# Reading a minibinder's interface with CutA, change by change

The target is the divalent-cation tolerance protein CutA from Actinomycetota.

Target sequence: MTEAALILVSCVSEEEARTIARGLVDLGFAAGVQRFPITSVYTWRGQVVEDPEWLLVIKTRADRFHDVERFVREHHSYEVPQMVMVPITAGHAPYLAWIDEHTA

The binder is a helical miniprotein of 80 residues.

Starting sequence: SGGGAEDAVHRRVREEMAEDLERRAREFLNDPGRYTPSKQRRLARMIEGFMRRNPNPSAQLLAALALADVRLEEERRAAQ

Backbone model:
């Protein structure tokens, strides 16, 4: 019944990623969050730069997007953070049920 | 449910991030030469984000931001 989704958020530091991830789970806005280092390539002040960042993979229900968005916006270092949702089109049924249960 | 429990989580996250930021700013001011342009850029963005939410940043954060801005501009000019 409930559509599951991944929400992807990039963070400036491991501490930012860690504290946001714990907060989302504590509030029931996410069933679980994975975090890992990435390298971001982008233009800054007219130059292409490369910076280490940390990516959050947030496992939740699609109808929790606005709760997640509000929480991330309040605590994220960037004014306009990367924050996009990707629907889960298929998954292991017990795992999807677990997501639904922990974000109800 | 919102209320007290949700407020407590928000407060915890803010406190943890503020403590981490002050530690980073102190480390940078104590040994700026160990900070790459990338690390300085990220620190500056973190301090700017903190200041959007907190109108009275510590003197340590302000000093770190000022130093990072100067050093990043010097690096940009040297790379031209």
């Amino acid at each position: 019944m409930t559509e599951a989704a991944l929400i992807l958020v990039s963070c400036v530091s491991e501490e930012e990623a860690r504290t946001i991830a714990r907060g989302l789970v504590d509030l029931g806005f996410a069933a679980g969050v994975q975090r890992f280092p990435i390298t971001s390539v982008y233009t800054w002040r007219g130059q292409v730069v490369e910076d280490p960042e940390w990516l959050l993979v947030i496992k939740t229900r699609a109808d929790r997007f606005h709760d997640v968005e509000r929480f991330v916006r309040e605590h994220h270092s960037y004014e306009v953070p990367q924050m996009v949702m990707v629907p889960i089109t298929a998954g292991h049924a017990p795992y999807l049920a677990w997501i639904d249960e922990h974000t109800a | 449910s919102g209320g007290g429990a949700e407020d407590a989580v928000h407060r915890r996250v803010r406190e943890e991030m503020a403590e981490d930021l002050e530690r980073r700013a102190r480390e940078f001011l104590n040994d700026p030469g160990r900070y790459t342009p990338s690390k300085q850029r990220r620190l500056a963005r973190m301090i700017e984000g903190f200041m959007r939410r907190n109108p009275n940043p510590s003197a340590q954060l302000l000093a770190a931001l000022a130093l990072a801005d100067v050093r990043l501009e010097e690096e940009r000019r040297a790379a031209q």

The site on CutA spans two helices, one bearing Glu15, Thr19 and Leu27, the other Phe71, Glu74 and His75. It continues over loops containing Val12 and Tyr78 to strands carrying Tyr42, Trp44 and Asp51. The binder's first helix lies against the helical part, its second reaches the loops and strands, and its third meets target Trp44 and Gln47.

Every structure and binding effect here is computed, not measured. Each variant is made from, and compared with, the best design so far, called the parent sequence.

## His10Phe/Arg12Leu

What happens when two polar residues on the binder's first helix turn hydrophobic? His10Phe/Arg12Leu is computed to be unfavorable and is not kept.

Binder His10 hydrogen-bonds to target Glu74 and His75. Phenylalanine spreads farther, reaching target Leu27, Phe29 and Arg70, but its only hydrogen bond is a backbone one to His75. Binder Arg12 forms a salt bridge with target Asp26, whereas leucine finds no lasting partner. The extra packing probably fails to repay the lost polar interactions, though the cost cannot be divided between the changes.

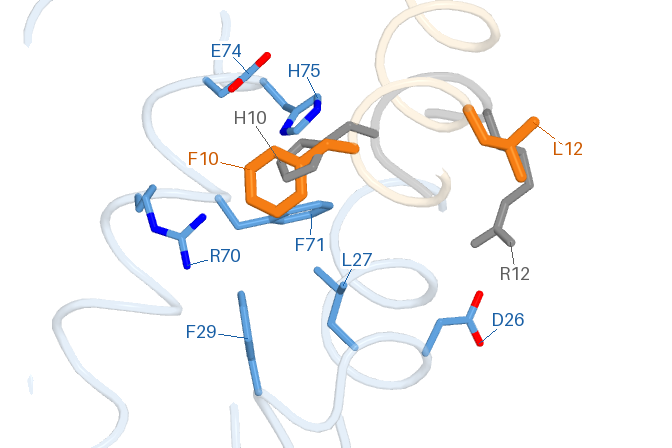
His10Phe/Arg12Leu, with old side chains gray, new ones orange, and target residues, including Asp26, Glu74 and His75, blue. In every panel, a dashed line is a polar contact in that particular model; the description keeps to bonds found in a majority of the models.

## Val9Phe/Arg41Gln

How does the binder fare with a ring at position 9 and a neutral amide at 41? Val9Phe/Arg41Gln is predicted to be severely damaging, so the parent sequence stands.

Binder Val9 nestles against target Gly23, Leu27 and Phe71. On the second helix, Arg41 lies along target Trp44 and Val49 and pairs with Asp51. The variant cannot be placed reliably, so its contacts are unknown. Crowding by the ring, loss of the salt bridge, or both could be responsible.

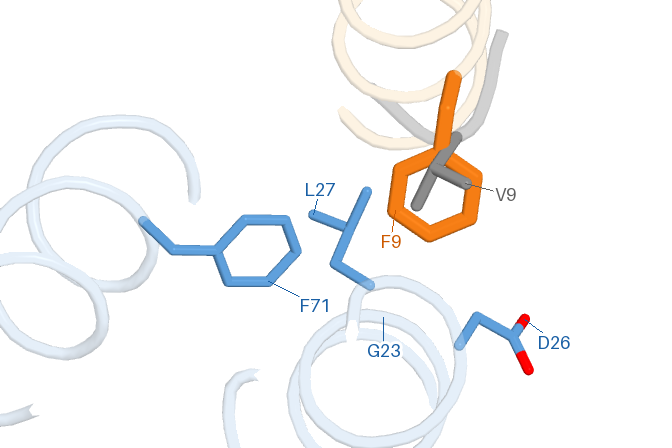
Val9Phe beside target Gly23, Asp26, Leu27 and Phe71.

## Asp20Tyr/Arg53Ser

What follows from exchanging an acid and a base for uncharged residues? Asp20Tyr/Arg53Ser is computed to be unfavorable and is set aside.

Binder Asp20 sits near the like charge of target Glu15, and tyrosine keeps that contact without the repulsion. Binder Arg53, however, hydrogen-bonds to the backbone of target Glu74 and His76 and leans on His75, while serine only grazes Glu74. Binder Met17 also slips off His75. Losing the arginine's hold at the end of the target helix may outweigh any electrostatic relief.

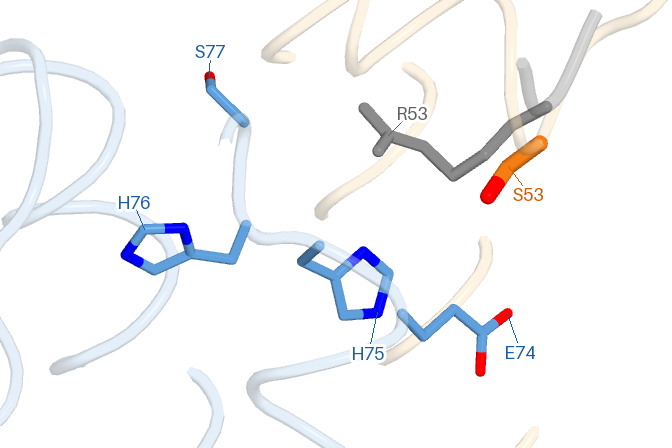
Arg53Ser with target Glu74, His75, His76 and Ser77.

## Met17Val

Does the shape of a hydrophobic side chain matter midway along the first helix? Met17Val is predicted to be damaging, and methionine stays.

Binder Met17 reaches target Glu16 and His75, but the shorter valine merely brushes Thr19 and His75. Elsewhere, binder Glu16 gains a hydrogen bond to target Thr19, and binder Arg52 loses its bond to the backbone of target Ser77. Insufficient reach is a likely explanation.

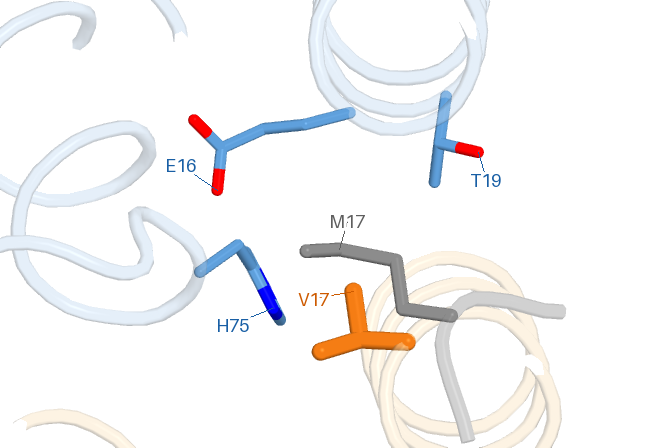
Met17Val near target Glu16, Thr19 and His75.

## Glu6Val/Arg24Lys

What about changes toward either end of that helix? Glu6Val/Arg24Lys is predicted to be tolerated, with no clear gain, so the parent sequence is retained.

Valine rests on target Leu27 just as binder Glu6 does. Lysine forms a salt bridge with target Glu15, which binder Arg24 hardly reaches. Such a bridge may add little, since pairing charges means giving up some of their hydration.

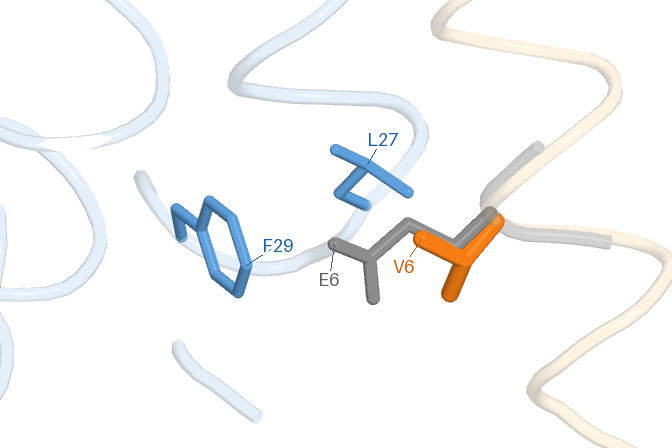
Glu6Val next to target Leu27 and Phe29.

## Ser38Leu/Arg53Ser

How does serine at 53 behave with a different companion? Ser38Leu/Arg53Ser is computed to be strongly unfavorable and is dropped.

Binder Ser38 hydrogen-bonds to target Asp51, while Arg53 holds the target backbone at Glu74 and His76. No dependable arrangement emerges for the variant. Leucine has no hydroxyl and serine lacks arginine's length, so the second helix plausibly loses an attachment at each end.

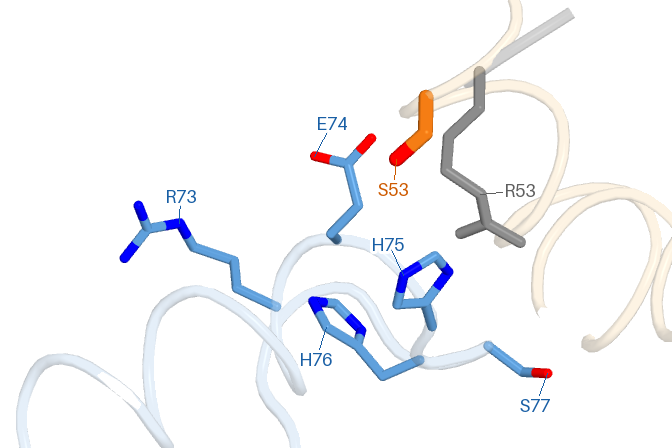
Arg53Ser alongside target residues Arg73 through Ser77.

## Val13Leu

What difference does one extra carbon make at position 13? Val13Leu is predicted to be damaging, leaving the parent sequence in place.

Binder Val13 fits between target Thr19 and His75, bridging the two target helices. With leucine, the binder's placement becomes uncertain. Both residues are hydrophobic, which suggests that this space is selective about size or branching.

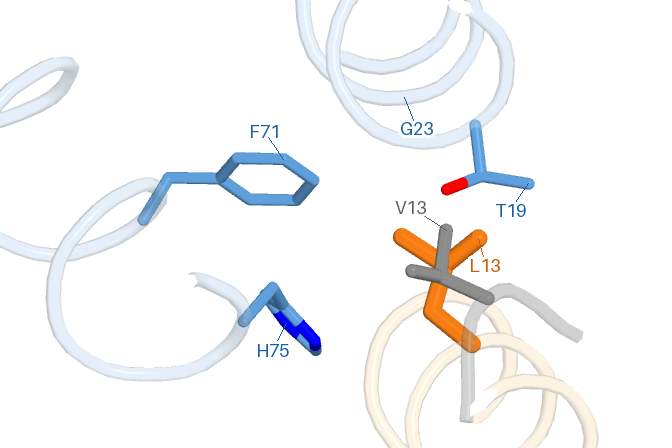
Val13Leu among target Thr19, Gly23, Phe71 and His75.

## Glu16Pro

Suppose proline replaces a glutamate in the first helix: what then? Glu16Pro is computed to be highly unfavorable and is discarded.

Binder Glu16 lies near the like charge of target Glu15, but also pairs with Arg18 and touches Thr19. The variant has no trustworthy docked structure. Proline removes the attraction along with the repulsion and, lacking a backbone amide hydrogen, probably distorts the helix too.

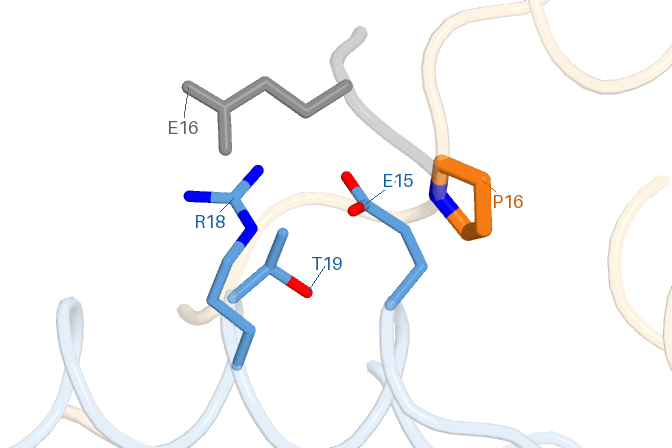
Glu16Pro overlaid on the parent's pose, with target Glu15, Arg18 and Thr19.

## Met17Gly

And if position 17 has no side chain? Met17Gly is predicted to be severely damaging, and methionine again remains.

Glycine has nothing with which to reach target Glu16 and His75, and the modelled complex is unreliable. The penalty exceeds valine's, consistent with a need for hydrophobic reach. Glycine's flexibility may also weaken the helix.

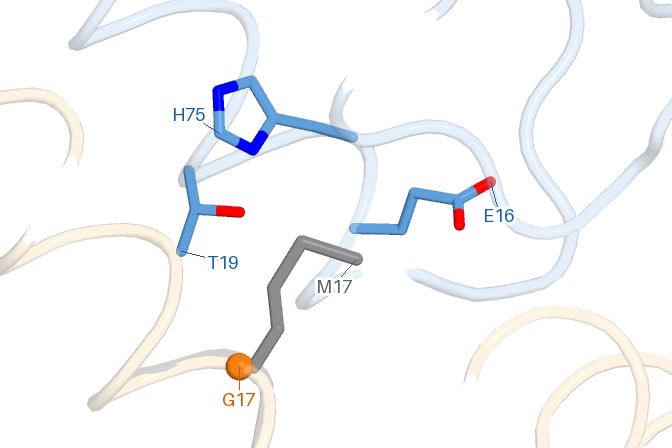
Met17Gly superimposed on the parent's pose, near target Glu16, Thr19 and His75.

## Arg45His

What does a compact ring do in the middle of the second helix? Arg45His is computed to be strongly favorable, and this variant becomes the parent sequence.

Binder Arg45 hydrogen-bonds to target Tyr42 and lies against Tyr78. Histidine preserves both interactions and adds packing with target Val12. Nearby, binder Arg42 leaves target Pro52, gaining a hydrogen bond to Tyr42, a salt bridge with Asp51 and contact with Glu53. A ring that can hydrogen-bond seems to suit this partly aromatic patch, and the neighbor's rearrangement may contribute.

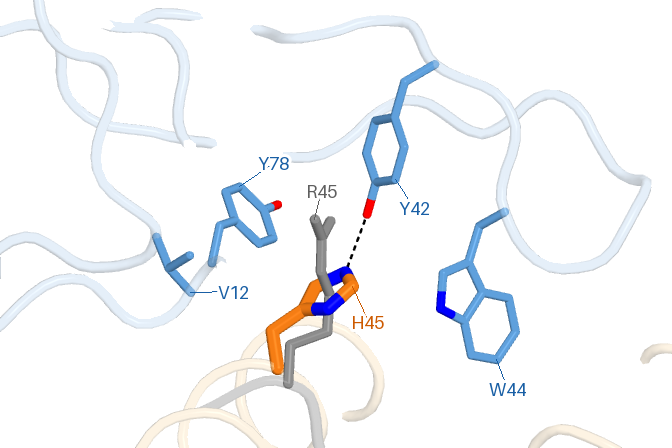
Arg45His amid target Val12, Tyr42, Trp44 and Tyr78.

## Met46Ile/Leu72Val

How do side chains that branch near the backbone serve in the second and third helices? Met46Ile/Leu72Val is predicted to be damaging, and neither change carries forward.

Binder position 46 still touches target Val12, and position 72 still touches target Trp44. Binder Met17 gains contact with target Ile20, but binder His45 loses Val12. That loss, or the lower helix preference of both new residues, could explain the result.

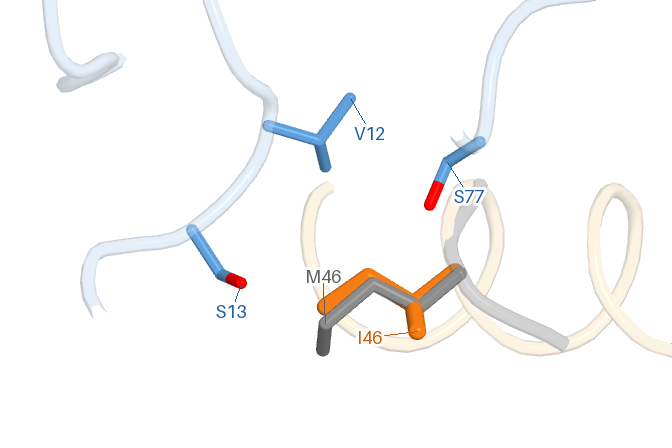
Met46Ile facing target Val12, Ser13 and Ser77.

## Arg52Tyr

What if another second-helix arginine becomes a ring? Arg52Tyr is computed to be strongly unfavorable, so arginine stays.

Tyrosine maintains contact with target Glu79 but lacks arginine's hydrogen bond to the backbone of Ser77. Farther away, binder Arg42 gives up target Tyr42 and Asp51 and returns to Pro52. The backbone bond may help seat the whole helix.

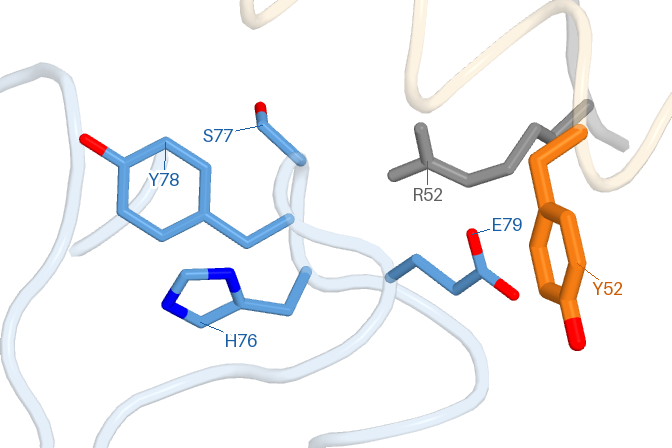
Arg52Tyr beside target His76, Ser77, Tyr78 and Glu79.

## Arg42Gln/Met46Leu

What comes of changing two neighbors of binder His45? Arg42Gln/Met46Leu is predicted to be advantageous, and both changes join Arg45His in the parent sequence.

Binder Arg42 has salt bridges with target Asp51 and Glu53 and hydrogen bonds to Tyr42 and Tyr78. Glutamine trades these for a hydrogen bond to the backbone of target Val12. Leucine covers target Val12 and Ser13, where methionine meets only Val12, and binder Ser38 gains a bond to the backbone of target Glu50. A closer fit to the loop may outweigh the lost charge pairs, although neither change can be credited alone.

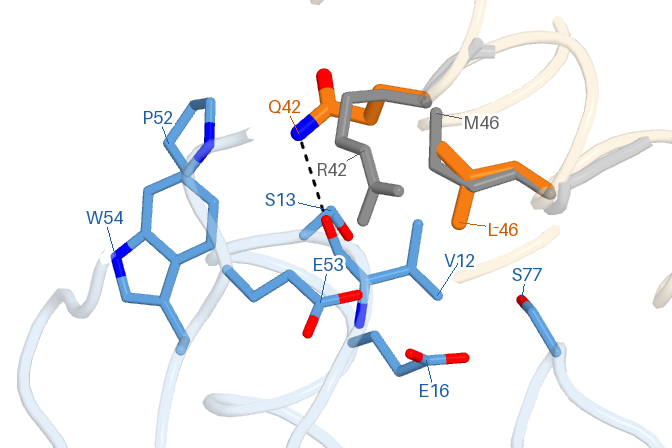
Arg42Gln/Met46Leu with target residues including Val12, Ser13 and Glu53.

## Ala5Leu/Ala8Glu

Do larger side chains matter near the binder's amino terminus? Ala5Leu/Ala8Glu is predicted to be tolerated but roughly neutral, and is not adopted.

Leucine settles against target Leu27, which binder Ala5 only skims, while position 8 has no persistent partner before or after. Binder Met17 loses contact with target Thr19. Added packing at this rim appears to bring little net benefit.

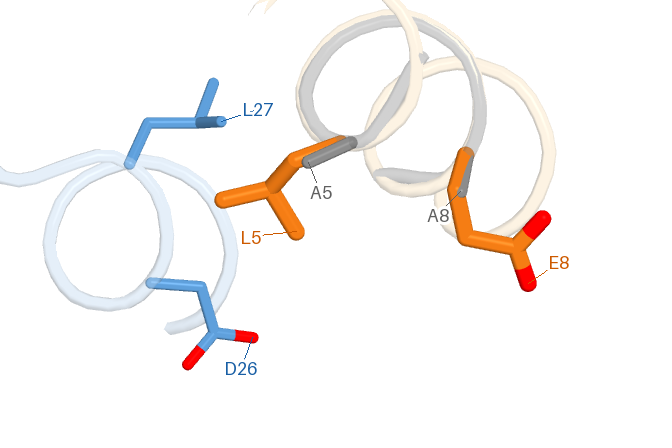
Ala5Leu/Ala8Glu with target Asp26 and Leu27.

## Val13Thr

What if position 13 keeps its shape but acquires a hydroxyl? Val13Thr is computed to be highly unfavorable, and valine is retained.

Valine's packing against target Thr19 and His75 gives way to a complex too uncertain to interpret. Threonine is nearly the same size, so the likely cost is burying a polar group without a partner. Taken with Val13Leu, this suggests that both shape and nonpolar character matter.

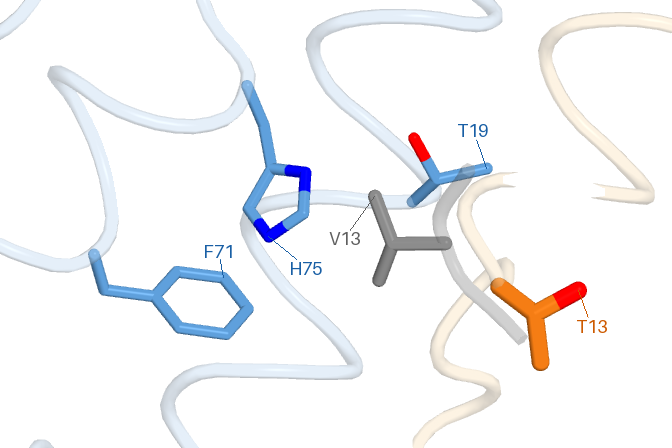
Val13Thr laid onto the parent's pose, with target Thr19, Phe71 and His75.

## Glu6Phe/Glu16Ile

How does the first helix respond when two glutamates become hydrophobic? Glu6Phe/Glu16Ile is predicted to be damaging, so the parent sequence is unchanged.

Phenylalanine keeps the contact with target Leu27. Isoleucine lies against target Glu15 and Thr19 but cannot reproduce binder Glu16's salt bridge with target Arg18. Binder His10, Arg12 and Val13 also lose interactions with target Glu74, Asp26 and Thr19, respectively. The helix may have shifted, though which change drives this is unresolved.

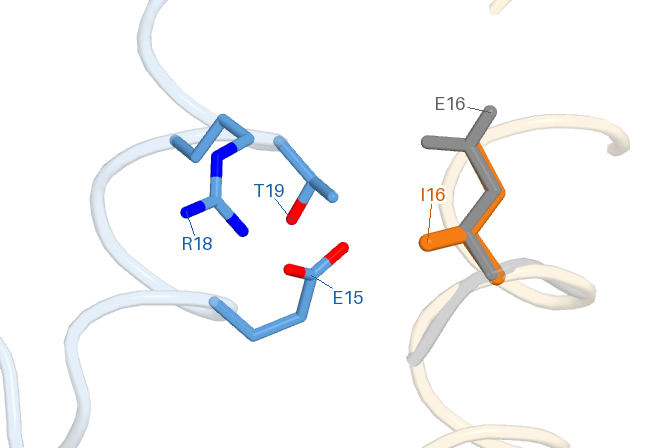
Glu16Ile opposite target Glu15, Arg18 and Thr19.

## Met17Leu

How does leucine compare with methionine at position 17? Met17Leu is predicted to be tolerated, performing about equally, and methionine is kept.

In this parent sequence, binder Met17 contacts target Glu16 and Thr19. Leucine retains both and adds Glu15. It apparently supplies the reach that valine and glycine lack.

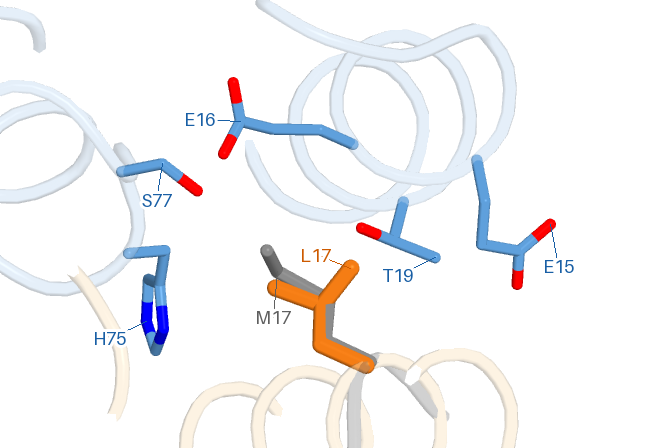
Met17Leu with target residues including Glu15, Glu16 and Thr19.

## Arg42Gln/Arg45His/Met46Leu: what CutA asks of a binder

The best design overall carries these three second-helix changes and is computed to be far more favorable than the start, with a confidently predicted interface.

Final sequence: SGGGAEDAVHRRVREEMAEDLERRAREFLNDPGRYTPSKQRQLAHLIEGFMRRNPNPSAQLLAALALADVRLEEERRAAQ

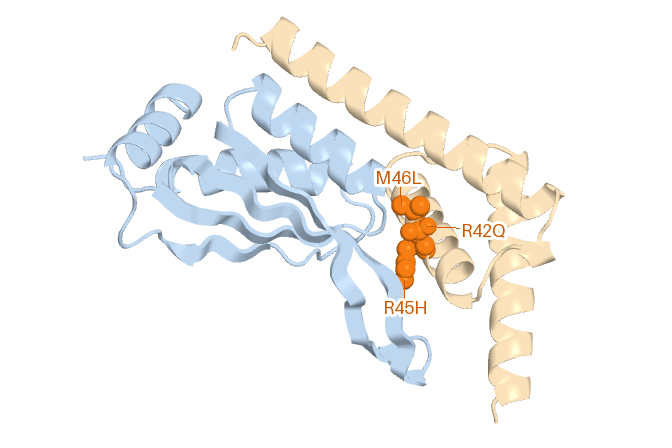
The final complex, with CutA pale blue, the binder pale orange, and side chains that differ from the start as orange spheres.

On the binder's first helix, the predictions favor a small, nonpolar valine at 13 and a longer hydrophobic residue, methionine or leucine, at 17. Paired changes suggest, less directly, keeping Val9 compact, His10 able to hydrogen-bond, and Arg12 and Glu16 charged to complement target Asp26 and Arg18. Binder positions 5, 6, 8 and 24 appear more permissive.

On the second helix, they most clearly favor histidine at 45, against target Val12, Tyr42 and Tyr78, supported by glutamine at 42 together with leucine at 46. They also favor keeping binder Arg52 and probably Arg53, whose long side chains reach the target backbone. Binder Ser38, Arg41 and Leu72 hold the target's strands and seem worth preserving, though each is tested only in a pair.

The predictions argue against proline or glycine within the contacting stretch of the first helix, extra bulk or polarity at 13, and trading well-placed polar interactions for hydrophobic surface alone.